The target is a glutaredoxin domain-containing protein: MSEAMVLEHAEASGTDFLIYTGNFCGYCRALKNLLDRNELSYTEYNFDEHDGMRMAVVQVTGHRTVPVVFDLREEQPMFIGGFDETNRYLKKRS

The starting binder is a nanobody, numbered sequentially along its chain: EVQLVESGGGLVQPGRSLTLSCAASGFISSIDVMGWYRQAPGKQRELVAAIGDRRTLFADSVKGRFTISRDNAKNSIYLQMNSLRPEDTALYYCAASPKDSGIFDYWGQGTQVTVSS

All structures and outcomes below are computational predictions, and none has been checked by experiment.

The first step gives the binder phenylalanine in place of Arg54, tyrosine in place of Arg55 and leucine in place of Gly102, and is predicted to be very harmful. In the starting design, both CDR2 arginines hydrogen-bond to the target's backbone, while the backbone of Gly102 in CDR3 bonds to target Met5 and Glu8. The variant has no reliable placement, so the loss cannot be traced to one change. The starting design remains the current lead.

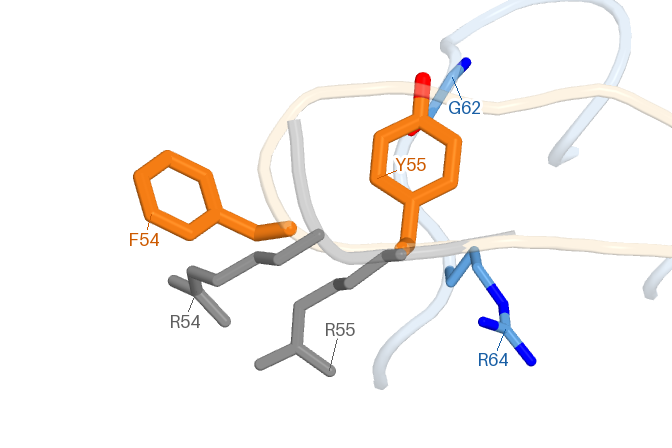
Binder Tyr55 and Phe54 (orange) and the arginines they replace (gray, overlaid on the new pose) are shown with target Gly62 and Arg64 (blue). In every panel, a dashed line is a polar contact in that particular model; the description keeps to bonds found in a majority of the models.

With asparagine in place of Gly52, valine in place of Arg55 and tyrosine in place of Gly102, predicted affinity is much lower. Gly52, in CDR2, lies at the edge of contact with target Leu7 and Glu11. Both glycines face a target helix, where large side chains may not fit, although the modelled complex is too uncertain to confirm this.

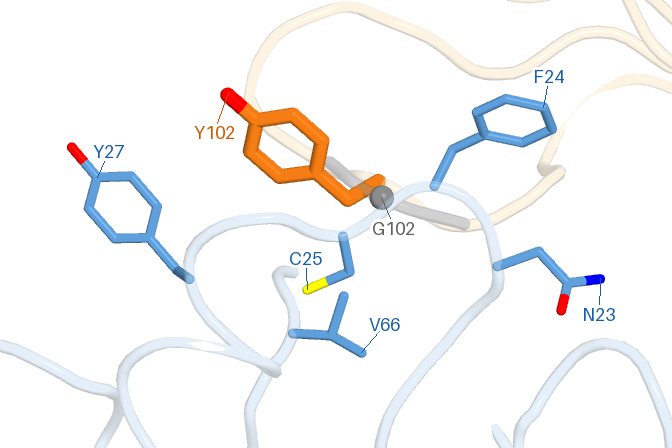
Tyrosine in place of Gly102 appears with target Asn23, Phe24, Cys25, Tyr27 and Val66, with the earlier binder overlaid.

Tyrosine in place of Asp53, tyrosine in place of Arg55 and tryptophan in place of Phe104 are together predicted to boost binding. In CDR2, Tyr53 keeps the backbone hydrogen bond to target Glu11 while removing a negative charge beside it. Tyr55 lies against target Ala10 and Glu11 and the loop residues Leu72, Glu75, Gln76 and Pro77, trading some of arginine's hydrogen bonds for broader packing. In CDR3, Trp104 covers target Met1 and Ala4 as phenylalanine did. Reduced repulsion and wider packing plausibly outweigh the loss of some contacts with target Met1 and Met5. This variant becomes the current lead.

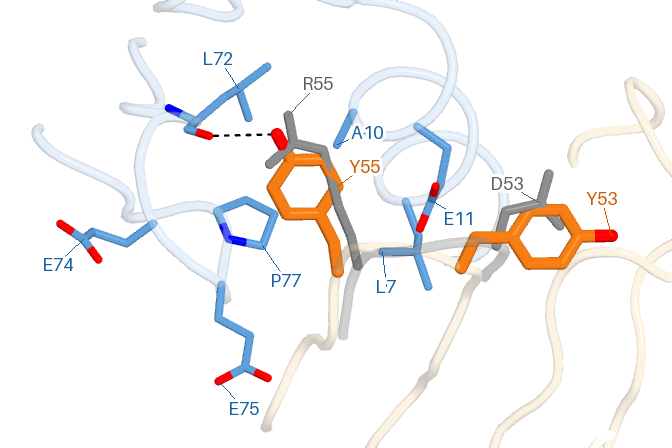
Tyrosines in place of Arg55 and Asp53 are shown with target Ala10, Glu11, Leu72, Glu75 and Pro77.

Next come arginine in place of Tyr53, valine in place of Tyr55 and tyrosine in place of Phe58, a set predicted to diminish binding. Arg53 forms a salt bridge with target Glu11, and Tyr58 still rests on target Gln76. The short valine, however, no longer reaches target Leu72, Glu75 or Gln76, and binder Leu57 loses its packing against target Leu7 and Pro77. The new charge pair apparently cannot compensate.

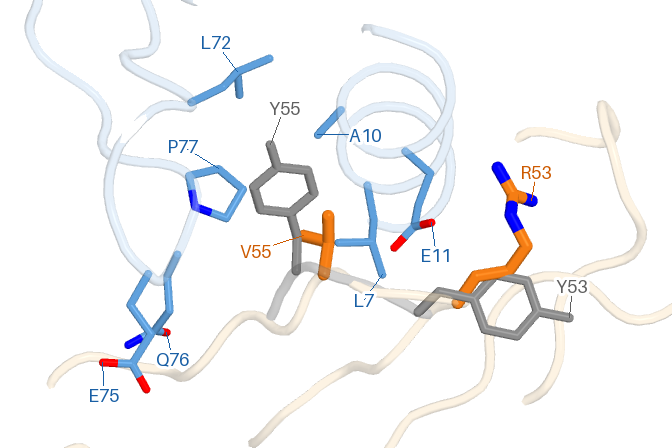
Valine in place of Tyr55 and arginine in place of Tyr53 appear with target Leu7, Glu11, Leu72 and Pro77.

Phenylalanine in place of Tyr55, with arginine in place of Pro98, is predicted to be very helpful. Phe55 keeps the ring's packing but gives up the hydrogen bond to the backbone of target Leu72. Arg98 in CDR3, like the proline, only grazes target Glu8, though its positive charge may suit this acidic surface, and removing proline may let the loop settle differently. Framework residues Tyr37, Arg45 and Trp107 also gain packing against target Met1. Neither change is isolated, and both pass into the current lead.

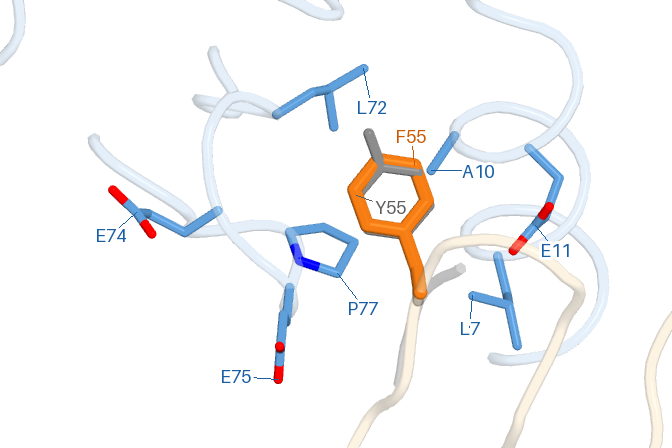
Phenylalanine in place of Tyr55 is shown with target Ala10, Glu11, Leu72, Glu75 and Pro77.

Histidine in place of Gly52, valine in place of Phe55 and methionine in place of Gly102 are predicted to diminish binding sharply. No dependable binding mode emerges. The step removes the ring that spans the target's helix and loop and again enlarges both glycines, any of which could contribute.

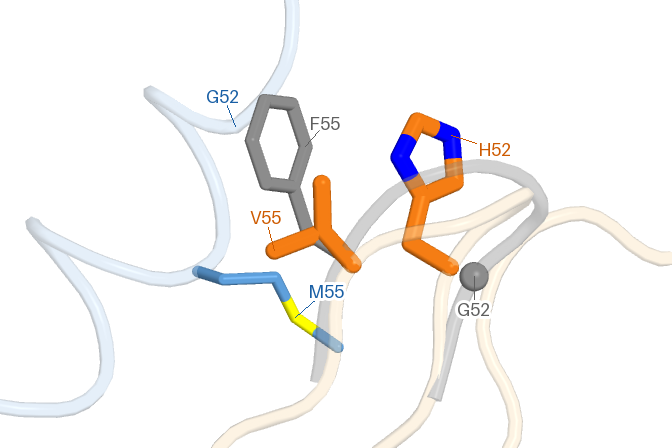
Valine in place of Phe55 and histidine in place of binder Gly52 appear with the target's own Gly52 and Met55, with the earlier binder overlaid.

For methionine in place of Phe55 and asparagine in place of Ser97, predicted affinity is far lower. Methionine retains the ring's partners except target Gln76. Asn97 in CDR3 preserves serine's hydrogen bond to target Glu8 and adds contact with Ala4. Elsewhere, binder Asp32 approaches the similarly charged target Glu11, and binder Tyr37 and Arg45 lose their packing on target Met1, suggesting a less favorable seating overall.

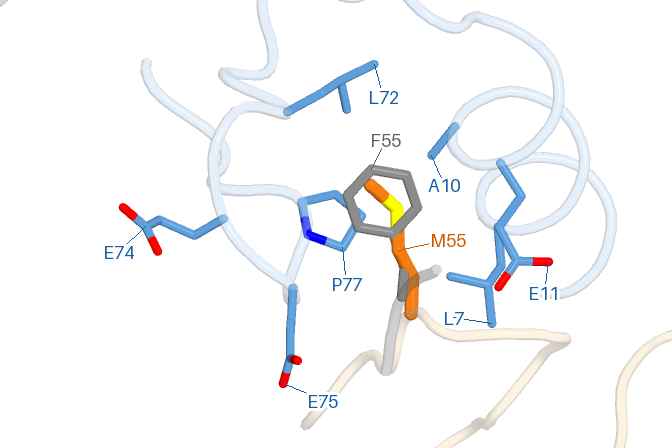
Methionine in place of Phe55 is drawn with target Ala10, Glu11, Leu72, Glu75 and Pro77.

A step with histidine in place of Arg98 and tyrosine in place of Trp104 is predicted to be strongly harmful. Tyr104 still covers target Met1 and Ala4 but lacks the hydrogen bond that tryptophan makes to the Met1 backbone in the current lead. Binder Arg45 and Phe58 also slip off target Met1 and Gln76, respectively. Histidine is mostly neutral, so any attraction between position 98 and target Glu8 probably fades.

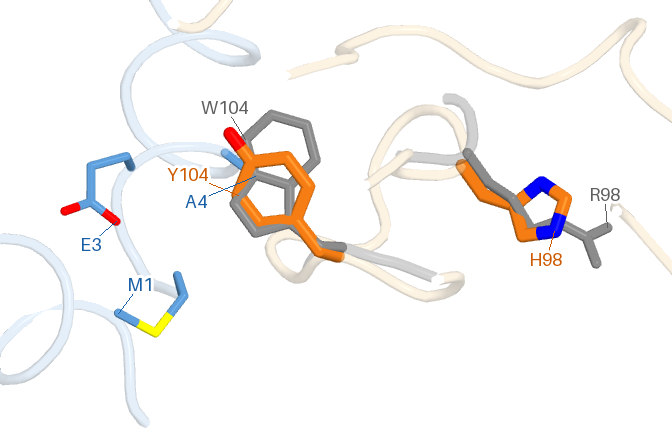
Tyrosine in place of Trp104 and histidine in place of Arg98 are shown with target Met1, Glu3 and Ala4.

Asparagine in place of Ser97, now with lysine in place of Asp100, is predicted to be harmful. Asn97 maintains the hydrogen bond to target Glu8, and Lys100 in CDR3 adds one through its backbone, while Val33 in CDR1 loses its packing on that glutamate. These contacts do not clearly explain the result, but the two setbacks involving asparagine suggest that the smaller serine fits better.

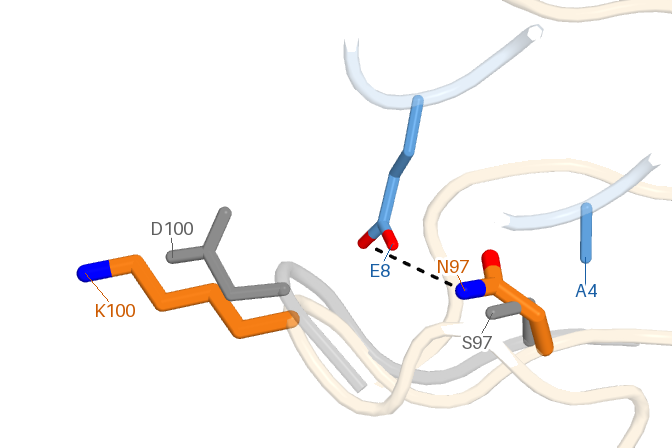
Asparagine in place of Ser97 and lysine in place of Asp100 appear with target Ala4 and Glu8.

Phenylalanine in place of Leu57 and valine in place of Arg98 are predicted to be harmless, with no clear gain. Leucine in CDR2 nestles against target Leu7 and Pro77, whereas the ring only skims Leu7 and Gln76. Binder Phe55 loses some contacts, perhaps offset by new packing of binder Asp32, Val33 and Tyr53 on target Glu11. Val98 stays marginal to the interface, so a positive charge there seems dispensable in this combination. The current lead is unchanged.

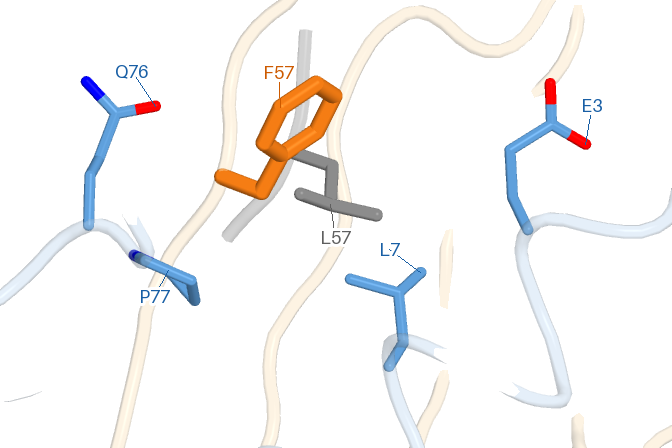
Phenylalanine in place of Leu57 is drawn with target Glu3, Leu7, Gln76 and Pro77.

When tyrosine in place of Phe55 accompanies phenylalanine in place of Leu57, predicted affinity is much lower. Tyr55 restores the hydrogen bond to target Leu72, but Phe57 forfeits leucine's packing, and binder Arg45 leaves target Met1. Each new residue has been tolerated in another setting, so the combination may be at fault, perhaps because the two rings cannot both settle against the target's loop.

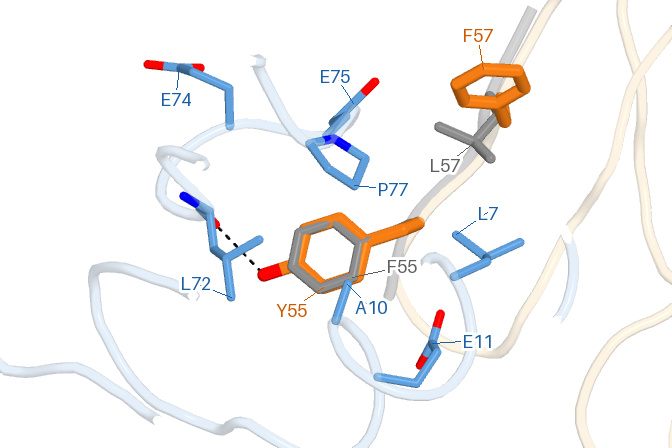
Tyrosine in place of Phe55 and phenylalanine in place of Leu57 appear with target Leu7, Glu11, Leu72 and Pro77.

Aspartate in place of Gly52, paired with threonine in place of Tyr53, is predicted to diminish binding greatly. The variant cannot be placed on the target with confidence. Aspartate would bring both bulk and negative charge close to target Glu11, a plausible cause, though threonine may share responsibility.

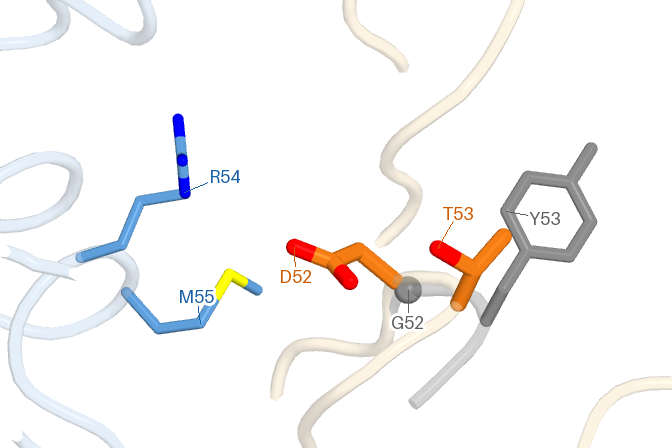
Aspartate in place of Gly52 and threonine in place of Tyr53 are shown with target Arg54 and Met55, with the earlier binder overlaid.

Tyrosine in place of Val33 and lysine in place of Gly52 are predicted to be very harmful. In the current lead, the compact Val33 sits against target Leu7 and Glu8, whereas the variant's contacts are uncertain. Lysine could in principle complement target Glu11, so crowding at either position is a likelier explanation than charge.

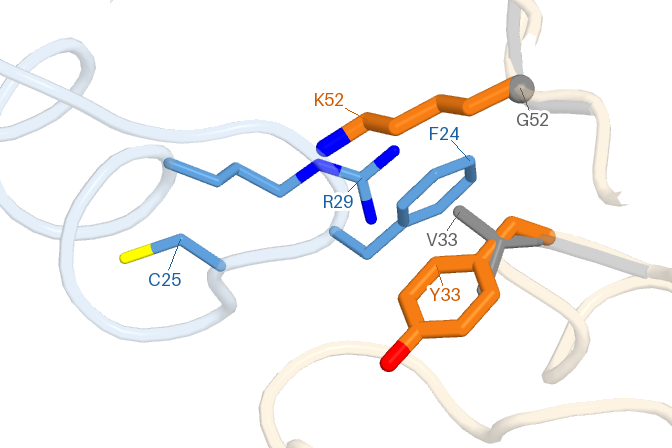
Tyrosine in place of Val33 and lysine in place of Gly52 appear with target Phe24, Cys25 and Arg29, with the earlier binder overlaid.

With phenylalanine in place of Gly52, threonine in place of Tyr53 and asparagine in place of Asp100, predicted affinity is far lower. Phe52 gains packing on target Glu8 and Glu11, and the Asn100 backbone bonds to Glu8. However, Thr53 loses the backbone bond to target Glu11, binder Phe55 leaves target Leu72, and framework packing on target Met1 thins. A ring at position 52 may make its own contacts by displacing others.

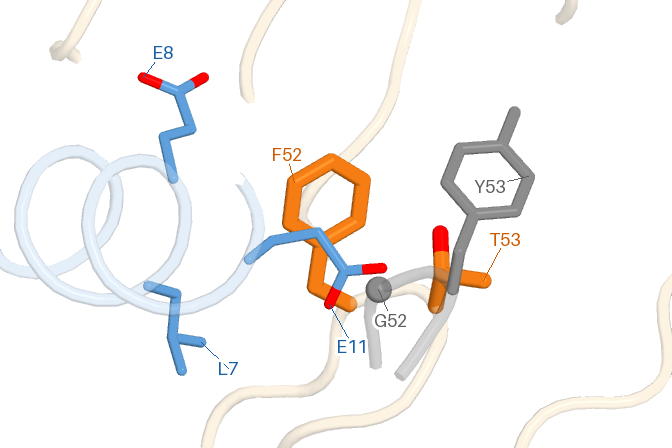
Phenylalanine in place of Gly52 and threonine in place of Tyr53 are drawn with target Leu7, Glu8 and Glu11.

Introducing tyrosine in place of Asp32 and alanine in place of Gly102 is predicted to be harmless, leaving expected binding about level. Tyr32 in CDR1 lies against target Glu8 and Glu11, where aspartate made little contact. Ala102 keeps the backbone bond to target Glu8 and adds packing on Met5, so a methyl group appears to fit. The extra contacts bring no evident advantage, and neither change is kept.

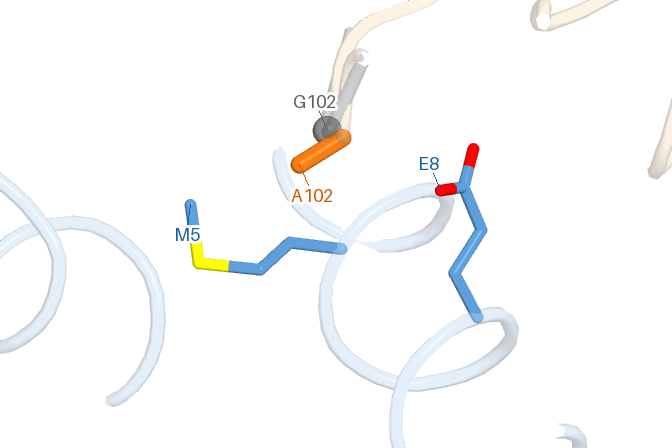
Alanine in place of Gly102 is shown with target Met5 and Glu8.

Tryptophan in place of Ala50, threonine in place of Ser97 and tyrosine in place of Arg98 are predicted to diminish binding severely. The resulting complex is too uncertain to interpret. Ala50 in CDR2 just reaches target Leu7 and may leave no room for an indole, while a branched threonine could disturb the hydrogen bond to target Glu8.

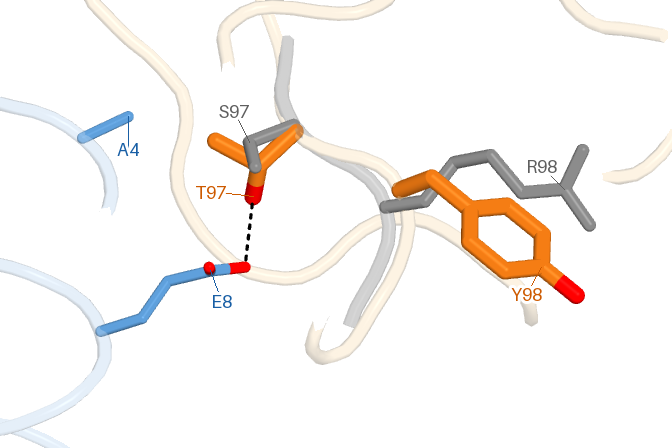
Threonine in place of Ser97 and tyrosine in place of Arg98 appear with target Ala4 and Glu8.

Tyrosine in place of Phe55, with serine in place of Asp100, is predicted to be helpful. Tyr55 regains the hydrogen bond to the backbone of target Leu72 and keeps the ring's packing except at Gln76, this time with binder Leu57 still present. Ser100, like aspartate, only brushes target Glu8, but removing a negative charge there may ease repulsion. Either change could account for the gain, and both enter the current lead.

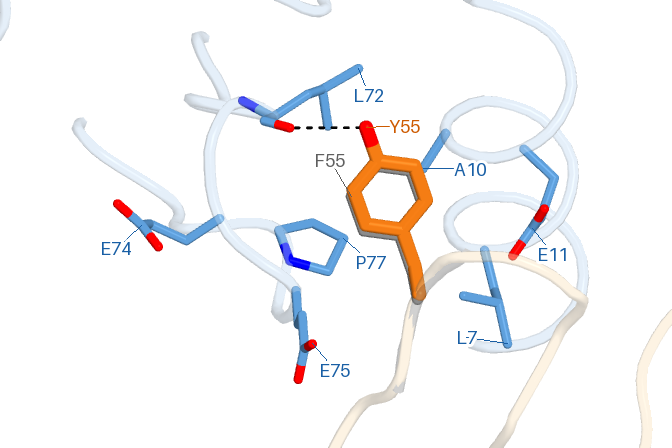
Tyrosine in place of Phe55 is drawn with target Ala10, Glu11, Leu72, Glu75 and Pro77.

The best design overall differs from the start at Tyr53, Tyr55, Arg98, Ser100 and Trp104, and has a confidently modelled interface and much higher predicted affinity: EVQLVESGGGLVQPGRSLTLSCAASGFISSIDVMGWYRQAPGKQRELVAAIGYRYTLFADSVKGRFTISRDNAKNSIYLQMNSLRPEDTALYYCAASRKSSGIWDYWGQGTQVTVSS

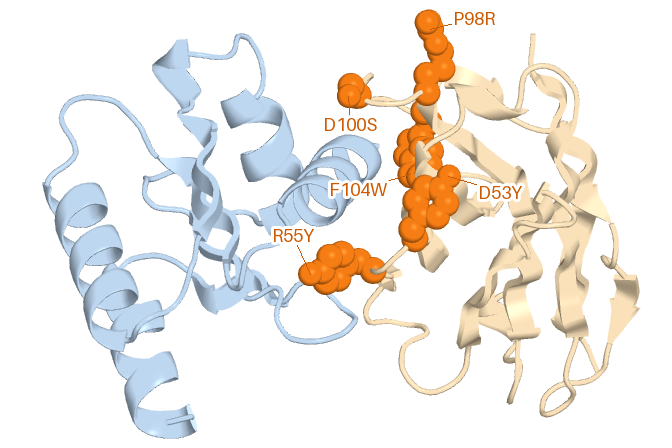
The whole final complex shows the target in pale blue and the binder in pale orange, with side chains that differ from the start as orange spheres.

The predictions favor a binder that fits closely along the target's acidic N-terminal helix and reaches the loop from Leu72 to Pro77. Binder position 55 bridges the two and is best served by tyrosine or phenylalanine, supported by Leu57 against target Leu7 and Pro77 and by Phe58 against target Gln76. Binder Trp104, with framework Tyr37 and Trp107, surrounds target Met1. The binder's backbone at positions 53 to 55 hydrogen-bonds to target Glu11, while the small, polar Ser97 and the backbone of Ser101 and Gly102 engage target Glu8. The favored combinations also have neutral residues in place of the aspartates at 53 and 100, and arginine in place of proline at 98.

The predictions disfavor replacing binder Gly52, going beyond alanine at 102, or putting large rings at 33 or 50. They also argue against aliphatic side chains at 55, residues larger than serine at 97, and pairing Tyr55 with Phe57. Because every step combines changes, these preferences are inferred from combinations and are firmest where a pattern recurs, as with glycine at 52 and an aromatic ring at 55.